Recognition of 8-oxo-dGTP diphosphatase by a helical minibinder

The binder covers a surface of 8-oxo-dGTP diphosphatase formed by one helix and the strands and loops beside it. Charged side chains, mostly acidic, lie there among aliphatic groups and exposed backbone. All structures and binding effects described here are computed, and none has been measured.

Target sequence: MAKKYIRVVGAVIEDDNNFILCAQRPEGKNLALKWEFPGGKIEEGETPDEALKRELVEEMTLDISIGEKITTTEYEYDFGIVELTTYYAKILAGEIELLEHVQMKWVDPAEIDKLDWAPADIPAIGIIKRKSGNRV

Starting binder, 91 residues: MTAEERRLRRFARRLQRVAEGLVERLMRNGASPEEVEERIFEFLATYFRELPRRYDDAILEDLYRDLARAMDERFGLRLARWRDFKERFLR

Computed backbone of the complex, before any changes:
């Protein structure tokens, strides 16, 4: 039997200082306590943007604007193949509530690789660090 | 109530909280009632536009009416009825 294929979107949310919102997964689920960009599965009938906006309302009570695509990464886990597409984003409205994640951090992109990231998220980290190094 | 409908209702409650915060900020910054109403319609349309592809109209009308009632009760905002909202923003 072929492994499940899971299309996922993630938001790389920047504040006014270009710090990145990073969130830690709960215990008792796949990739427990790993860090990830907030987001989730694209559901039937949704565009990637629609899925990402919905997920941020559901998980954090945030309305976001979605910016440039960073990368799409495919990673094979034991529970399935995850295709993660990440986008830069900014908060338009709402106050952060952690409805699924156990904690969150605003992280300097220069230090962002210091967290224990879920494997699918790691390629985006490299791009984010390189882009931050090019900013003056 | 199905599991899918329960999830949609939780989403709507989250969306309502975001909308309430938006209204508060707009009013604090001096927006007119007309400006607030237009901004809220644009905000709701962003989320409601795709929902008819996934959910029955009766469920969506019920959620919209709950949101509209909350806006009226808390802020005195008389939002358009569901049919008018759909025709104007969800075509």
């Amino acid at each position: 039997m072929a492994k499940k294929y899971i299309r996922v979107v993630g938001a790389v949310i920047e504040d006014d200082n270009n710090f990145i919102l990073c969130a830690q997964r709960p215990e008792g689920k796949n990739l427990a306590l790993k860090w990830e960009f907030p987001g989730g599965k694209i559901e039937e009938g949704e565009t990637p943007d629609e899925a990402l906006k919905r997920e941020l309302v559901e998980e954090m009570t945030l309305d976001i604007s979605i910016g440039e695509k960073i990368t799409t990464t495919e990673y094979e886990y034991d529970f399935g193949i995850v295709e993660l597409t990440t986008y830069y984003a900014k908060i338009l409205a709402g106050e952060i509530e952690l409805l699924e994640h156990v904690q969150m951090k605003w992280v300097d992109p220069a230090e962002i690789d210091k967290l224990d990231w879920a494997p699918a998220d790691i390629p985006a980290i490299g791009i984010i660090k390189r882009k931050s190094g090019n900013r003056v | 109530m199905t599991a899918e409908e329960r999830r949609l209702r939780r989403f709507a409650r989250r969306l309502q909280r975001v909308a309430e915060g938006l209204v508060e900020r707009l009013m604090r910054n001096g927006a007119s009632p007309e400006e607030v109403e237009e901004r809220i319609f644009e905000f709701l349309a962003t989320y409601f536009r795709e929902l008819p592809r996934r959910y029955d109209d009766a469920i969506l009308e019920d959620l919209y009416r709950d949101l509209a009632r909350a806006m009226d009760e808390r802020f005195g905002l008389r939002l358009a009825r569901w049919r008018d909202f759909k025709e104007r923003f969800l075509r």

The binder meets this surface with its first two helices and the loop that follows them. Each design is made from the best design so far and compared with it, beginning with the starting binder. Swaps always refer to binder residues.

1. Binder Arg25, in the first helix, hydrogen-bonds to the backbone of target Leu92. R25K in the binder is expected to leave affinity for the target about intact. The lysine only grazes Leu92, which suggests that the hydrogen bond contributes little. Arginine is kept.

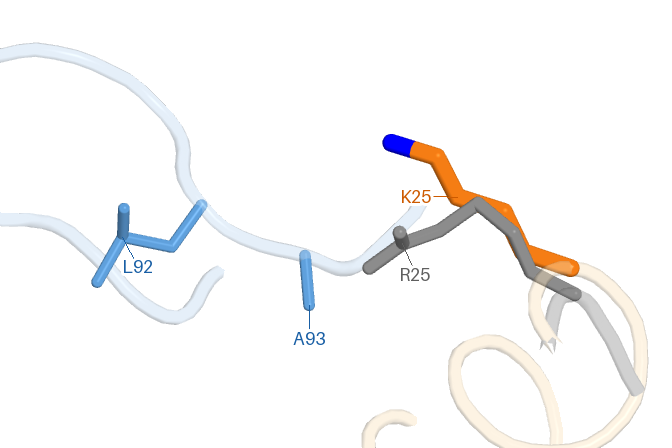
R25K near target Leu92 and Ala93, with the old side chain in gray, the new one in orange and target residues in blue. Dashes in these pictures mark polar contacts in a single prediction; the text counts only contacts that most of the models share.

2. R7Y+Y47I alters both helices. Binder Arg7 forms salt bridges with target Glu43 and Glu58, while binder Tyr47 lies against target Lys53, Val57 and Asp63 and hydrogen-bonds to the aspartate. With these swaps installed, the design is predicted to be a far inferior binder. No reliable bound structure emerges. Loss of the charge pairs, of the ring or of both could be responsible, and neither swap is kept.

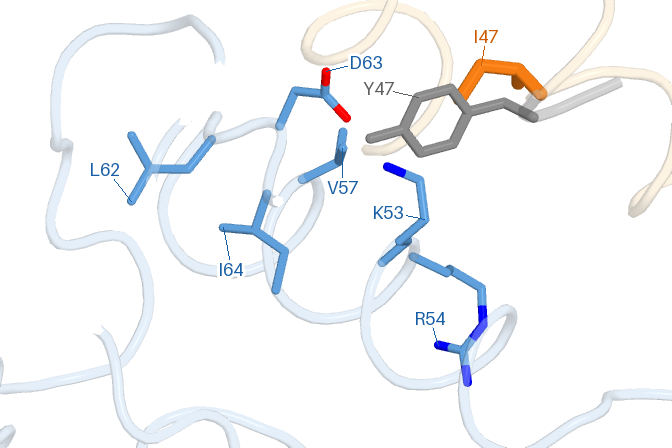
Y47I, superimposed on the earlier pose, with target Lys53, Val57 and Asp63.

3. F43M replaces a phenylalanine of the second helix that rests against target Asp63. Our model suggests that it enhances recognition of the target. The methionine keeps that contact, and binder Leu22 now reaches target Ala93, while binder Phe11 loses target Glu58 and binder Thr46 loses target Lys53. A flexible chain may fit beside the aspartate more easily than a rigid ring. This becomes the best design so far.

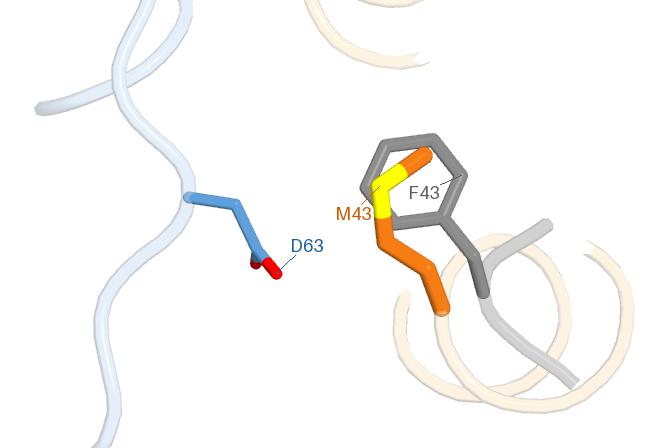
F43M beside target Asp63.

4. G21S+E24R changes binder Gly21 and Glu24, first-helix residues with no steady hold on the target. The variant gives a predicted gain in affinity. Ser21 settles against target Gly94, binder Val18 gains target Asp63, and Arg24 makes no lasting contact. Serine may fill a small gap and steady the helix, and arginine may suit the acidic surface from a distance, but their shares cannot be separated. Both swaps are carried forward.

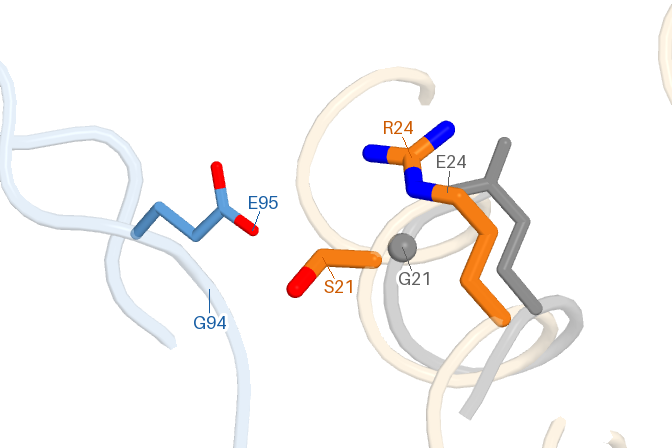
G21S+E24R near target Gly94 and Glu95.

5. R54D reverses a charge in the binder's loop, where Arg54 pairs with target Glu43 and Glu46 but also approaches the like-charged target Arg54. The swap is expected to lower affinity for the target. The aspartate finds no steady partner, and neighboring binder Arg53 lets go of target Gly45 and Glu50. The acidic patch probably repels the new carboxylate and displaces the loop. The swap is dropped.

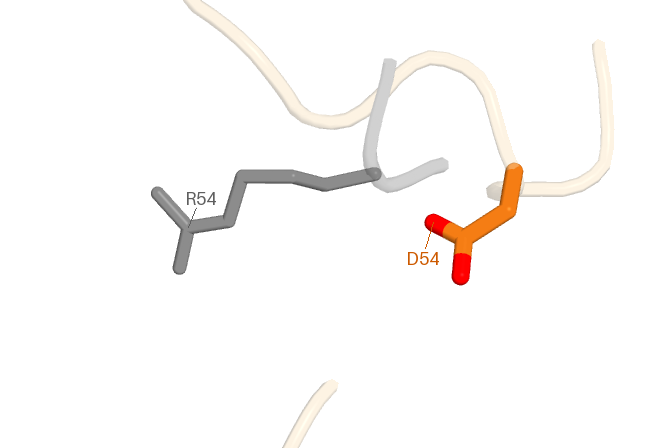
R54D, with the old binder superimposed on the new pose and no target residue near enough to be drawn.

6. In the same loop, binder Arg53 hydrogen-bonds to the backbone of target Gly45 and forms a salt bridge with target Glu50. With R53K installed, the design is predicted to be a roughly equivalent binder. The lysine scarcely reaches Gly45, and the binder's Arg54 no longer sits near the target's Arg54. The specific bonds of Arg53 appear dispensable, at least with the charge preserved. The arginine stays.

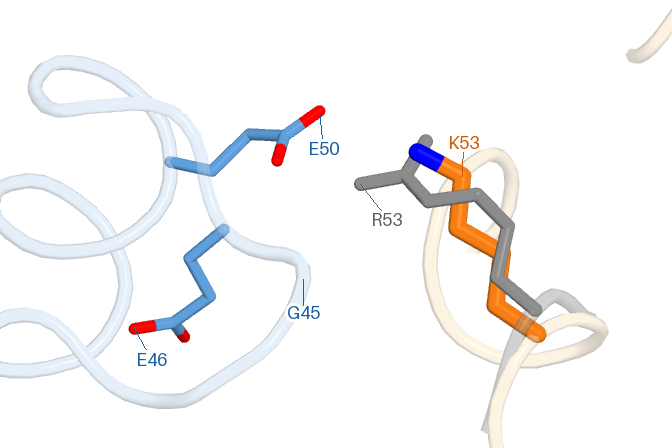
R53K with target Gly45, Glu46 and Glu50.

7. V18I+T46E changes binder Val18, which sits against target Thr61, Leu62, Asp63 and Ala93, and binder Thr46, which touches target Lys53. Our model suggests that the pair hardly affects recognition of the target. Ile18 adds target Val57 and Gly94 but gives up Asp63, and binder Arg14 shifts from Thr61 to Val57. Glu46 of the binder touches Lys53 without forming a salt bridge. The swaps may each be neutral or may offset one another, and the pair is not adopted.

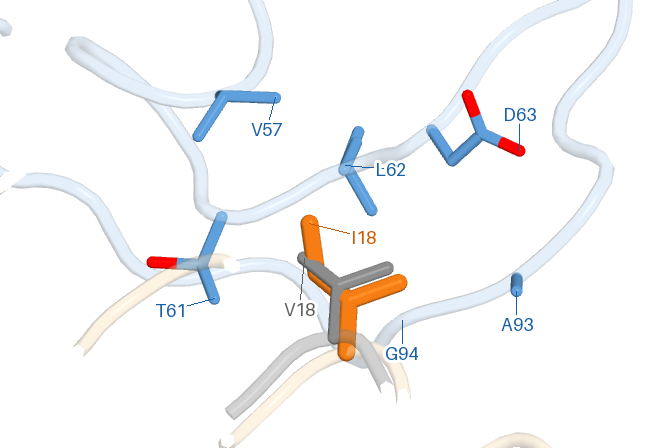
V18I among target Val57, Thr61, Leu62, Asp63, Ala93 and Gly94.

8. R25D+E50L replaces binder Arg25, the partner of the target Leu92 backbone, and binder Glu50, which lies against the like-charged target Glu50. The predicted result is a loss of affinity. Asp25 has no steady contact, while Leu50 still touches the target glutamate. Binder Leu15 loses target Val57, and binder Arg53 loses its bonds. Removing a repulsion should help, so the cost may come from placing aspartate near an acidic surface, although a poor fit of leucine is also possible. Both are discarded.

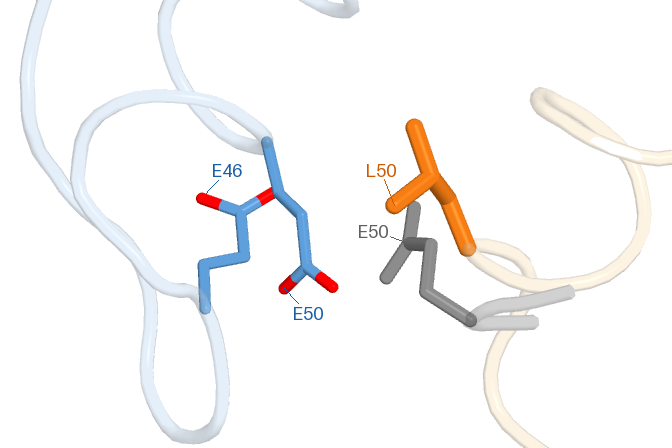
E50L with target Glu46 and Glu50.

9. Binder Ser21 lies against target Gly94, and binder Arg54 pairs with target Glu43 and Glu46. S21F+R54E is expected to lower affinity for the target sharply. The complex cannot be modelled with confidence. Glutamate probably repeats the repulsion inferred in design 5, and phenylalanine may be too large for a site so near the target backbone. Neither swap is retained.

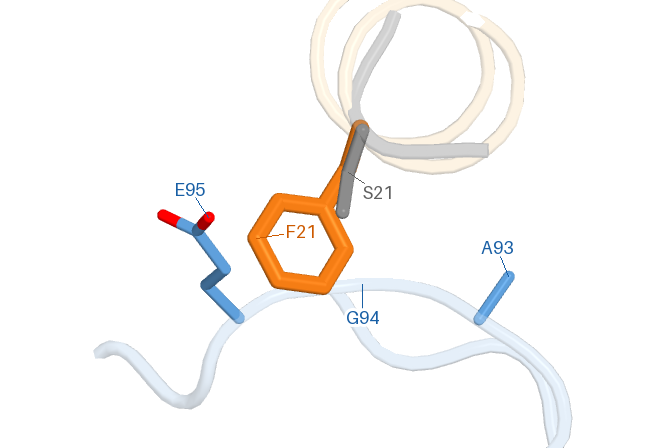
S21F, superimposed on the earlier pose, with target Ala93, Gly94 and Glu95.

10. F11Y+Y47R alters the aromatic residues around target Val57. Binder Phe11 covers target Arg54, Val57 and Glu58, and binder Tyr47 spans target Lys53, Val57 and Asp63. With both swaps installed, the design is predicted to be a much inferior binder. Tyr11 keeps Arg54 and Val57, but Arg47 touches only Lys53, bringing like charges together. Binder Leu15 and Met43 also lose their contacts. Repulsion and the lost ring at 47 offer a likely explanation, though the hydroxyl at 11 may contribute. The pair is rejected.

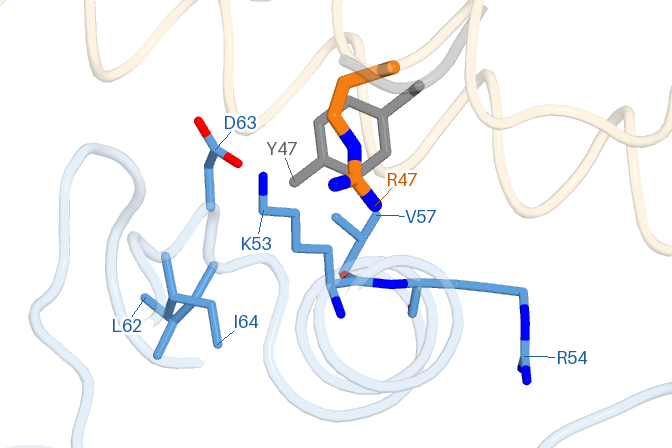
Y47R with target Lys53, Val57 and Asp63.

11. S21R+R53I replaces binder Ser21, next to target Gly94, and binder Arg53, which bonds to target Gly45 and Glu50. Our model suggests that these swaps severely hinder recognition of the target. No trustworthy pose is found, so contacts cannot explain the result. Arginine at 21 may crowd the target loop, as phenylalanine may in design 9, and isoleucine removes a charge that lysine preserved. Both are dropped.

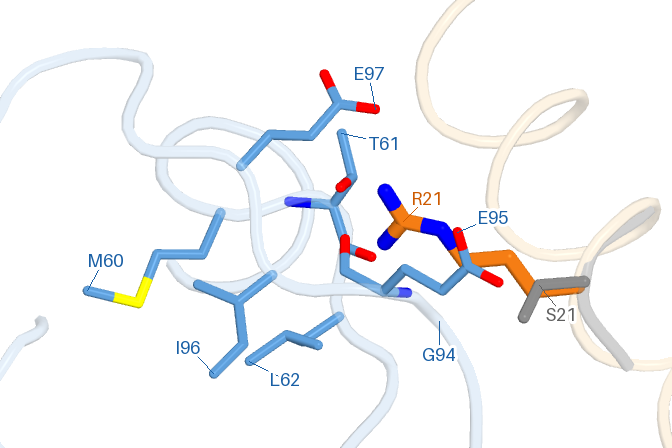
S21R, superimposed on the earlier pose, with target Thr61, Leu62, Gly94, Glu95 and Glu97.

12. V18I+E50M revisits binder Val18, on target Thr61, Leu62, Asp63 and Ala93, and binder Glu50, opposite target Glu50. The variant yields a predicted affinity gain. Ile18 keeps the valine's partners and adds target Val57 and Gly94. Met50 lies along target Glu50, Lys53 and Arg54, although binder Arg53 loses its bonds. Methionine removes a repulsion and can follow the aliphatic stems of charged side chains, reaching further than leucine did. Design 7 hints that Ile18 is not sufficient, but neither swap is tested alone. This is now the best design so far.

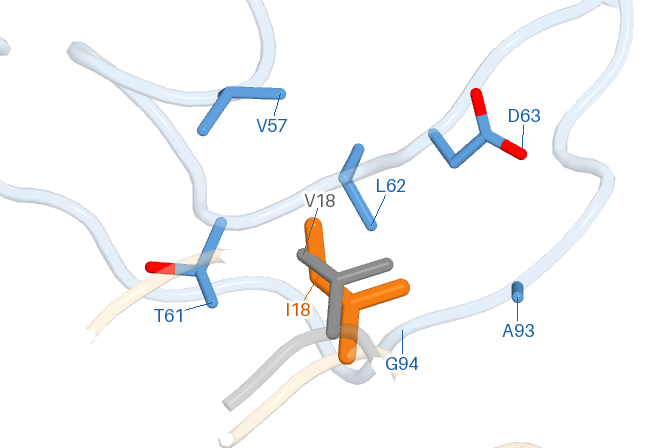
V18I with target Val57, Thr61, Leu62, Asp63, Ala93 and Gly94.

13. F11L+Y47Q replaces binder Phe11, on target Arg54, Val57 and Glu58, and binder Tyr47, on target Lys53, Val57 and Asp63. It is expected to lower affinity for the target greatly. Leu11 just brushes Val57, and Gln47 keeps only that valine, with no hydrogen bond to Asp63. Binder Arg7 also loses its salt bridge to target Glu43. The smaller side chains apparently cannot cover the target helix as the rings do, and the rings stay.

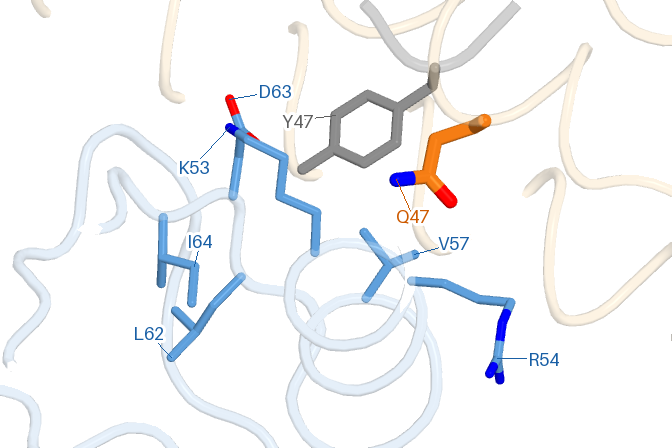
Y47Q with target Lys53, Val57 and Asp63.

14. R25K+D57P changes binder Arg25, bonded to the target Leu92 backbone, and binder Asp57, a third-helix residue with no steady target contact. With this pair installed, the design is predicted to be about an equivalent binder. Lys25 keeps the hydrogen bond this time, and Pro57 stays clear of the target. Binder Ser21 gains a backbone hydrogen bond to target Gly94, while binder Ile18 and Met43 lose target Asp63. Proline is probably tolerated because it falls near the start of its helix. The pair is not carried forward.

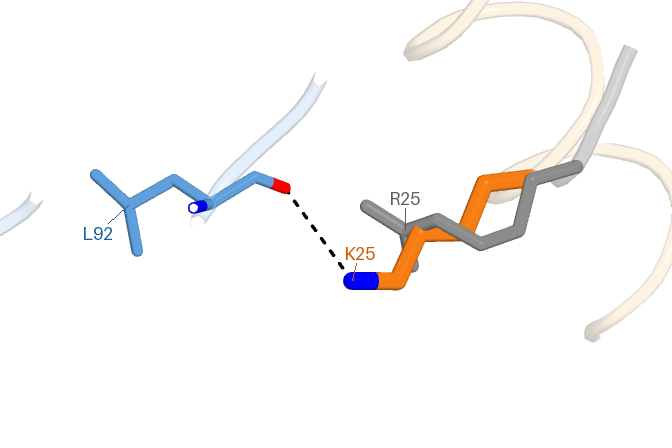
R25K beside target Leu92.

15. Binder Leu15 touches target Val57, and binder Leu22 touches target Ala93. Our model suggests that L15W+L22D strongly hinders recognition of the target. Trp15 reaches both Val57 and Asp63, and Asp22 stays against Ala93. However, binder Ile18 loses Asp63, Ser21 loses target Gly94, and Arg25 loses its bond to target Leu92. The bulky indole may lever the helix away, or the carboxylate may be costly to bury against a methyl group. Both leucines are kept.

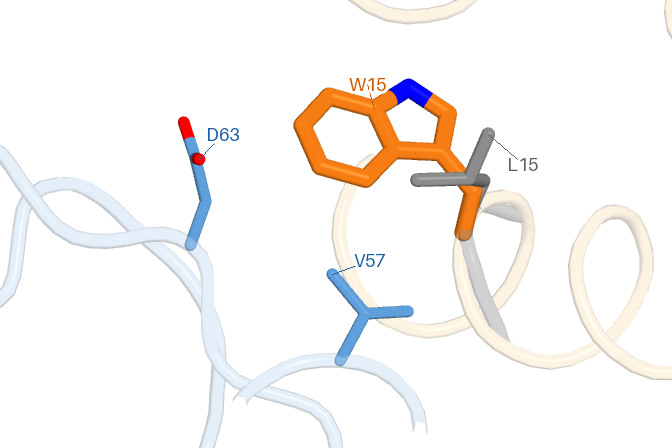
L15W with target Val57 and Asp63.

16. R7Y+Y47T replaces binder Arg7, paired with target Glu43 and Glu58, and binder Tyr47, set against target Lys53, Val57 and Asp63. The prediction is a large loss of affinity. Tyr7 touches and hydrogen-bonds to Glu58 but forms no charge pair, and Thr47 has no steady contact. Binder Phe11 also loses target Arg54. As in design 2, a short β-branched residue probably cannot bridge the gap at 47, though the lost arginine may matter too. Neither swap is adopted.

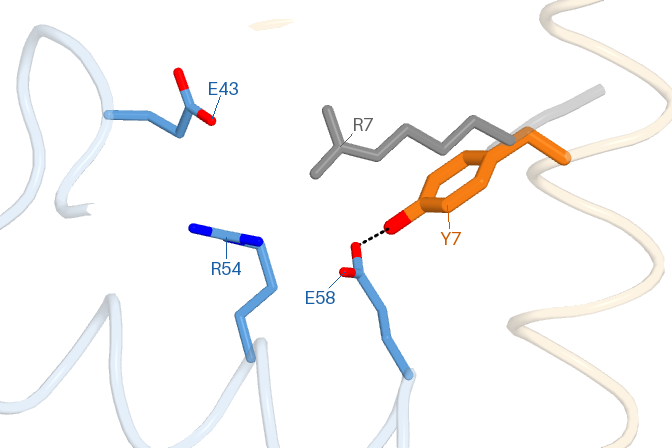
R7Y with target Glu43, Arg54 and Glu58.

The best design overall is design 12, which carries V18I+G21S+E24R+F43M+E50M. Its interface is modelled with confidence, and it is predicted to bind far better than the starting binder.

Final sequence: MTAEERRLRRFARRLQRIAESLVRRLMRNGASPEEVEERIFEMLATYFRMLPRRYDDAILEDLYRDLARAMDERFGLRLARWRDFKERFLR

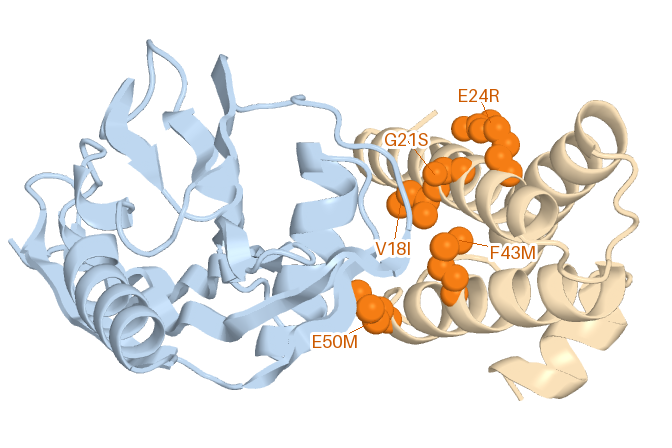
The final complex, with the target in pale blue, the binder in pale orange and side chains that differ from the start as orange spheres.

The predictions favor a hydrophobic center built around target Val57, covered by binder Phe11, Leu15, Ile18 and Tyr47, with the tyrosine also hydrogen-bonding to target Asp63. Every design that replaces Tyr47 is predicted to bind far worse, though always alongside a swap at 7 or 11. Flexible, uncharged side chains suit the borders: methionine at binder position 43 against Asp63, and methionine at 50 along the target helix. Toward target Ala93 and Gly94, the models favor a small residue at 21 and leucine at 22.

The rim appears to call for positive charge. Binder Arg7 pairs with target Glu43 and Glu58, Arg17 pairs with target Glu97, and Arg14 bonds to the backbone of Glu58. Either arginine or lysine serves at binder positions 25 and 53. The clearest single swap to avoid is an acid at binder position 54, although the arginine there makes no steady contact in the final model. On the evidence of paired swaps, the predictions also disfavor acids at 22 and 25, bulky side chains at 15 and 21, and loss of the rings at 11 and 47.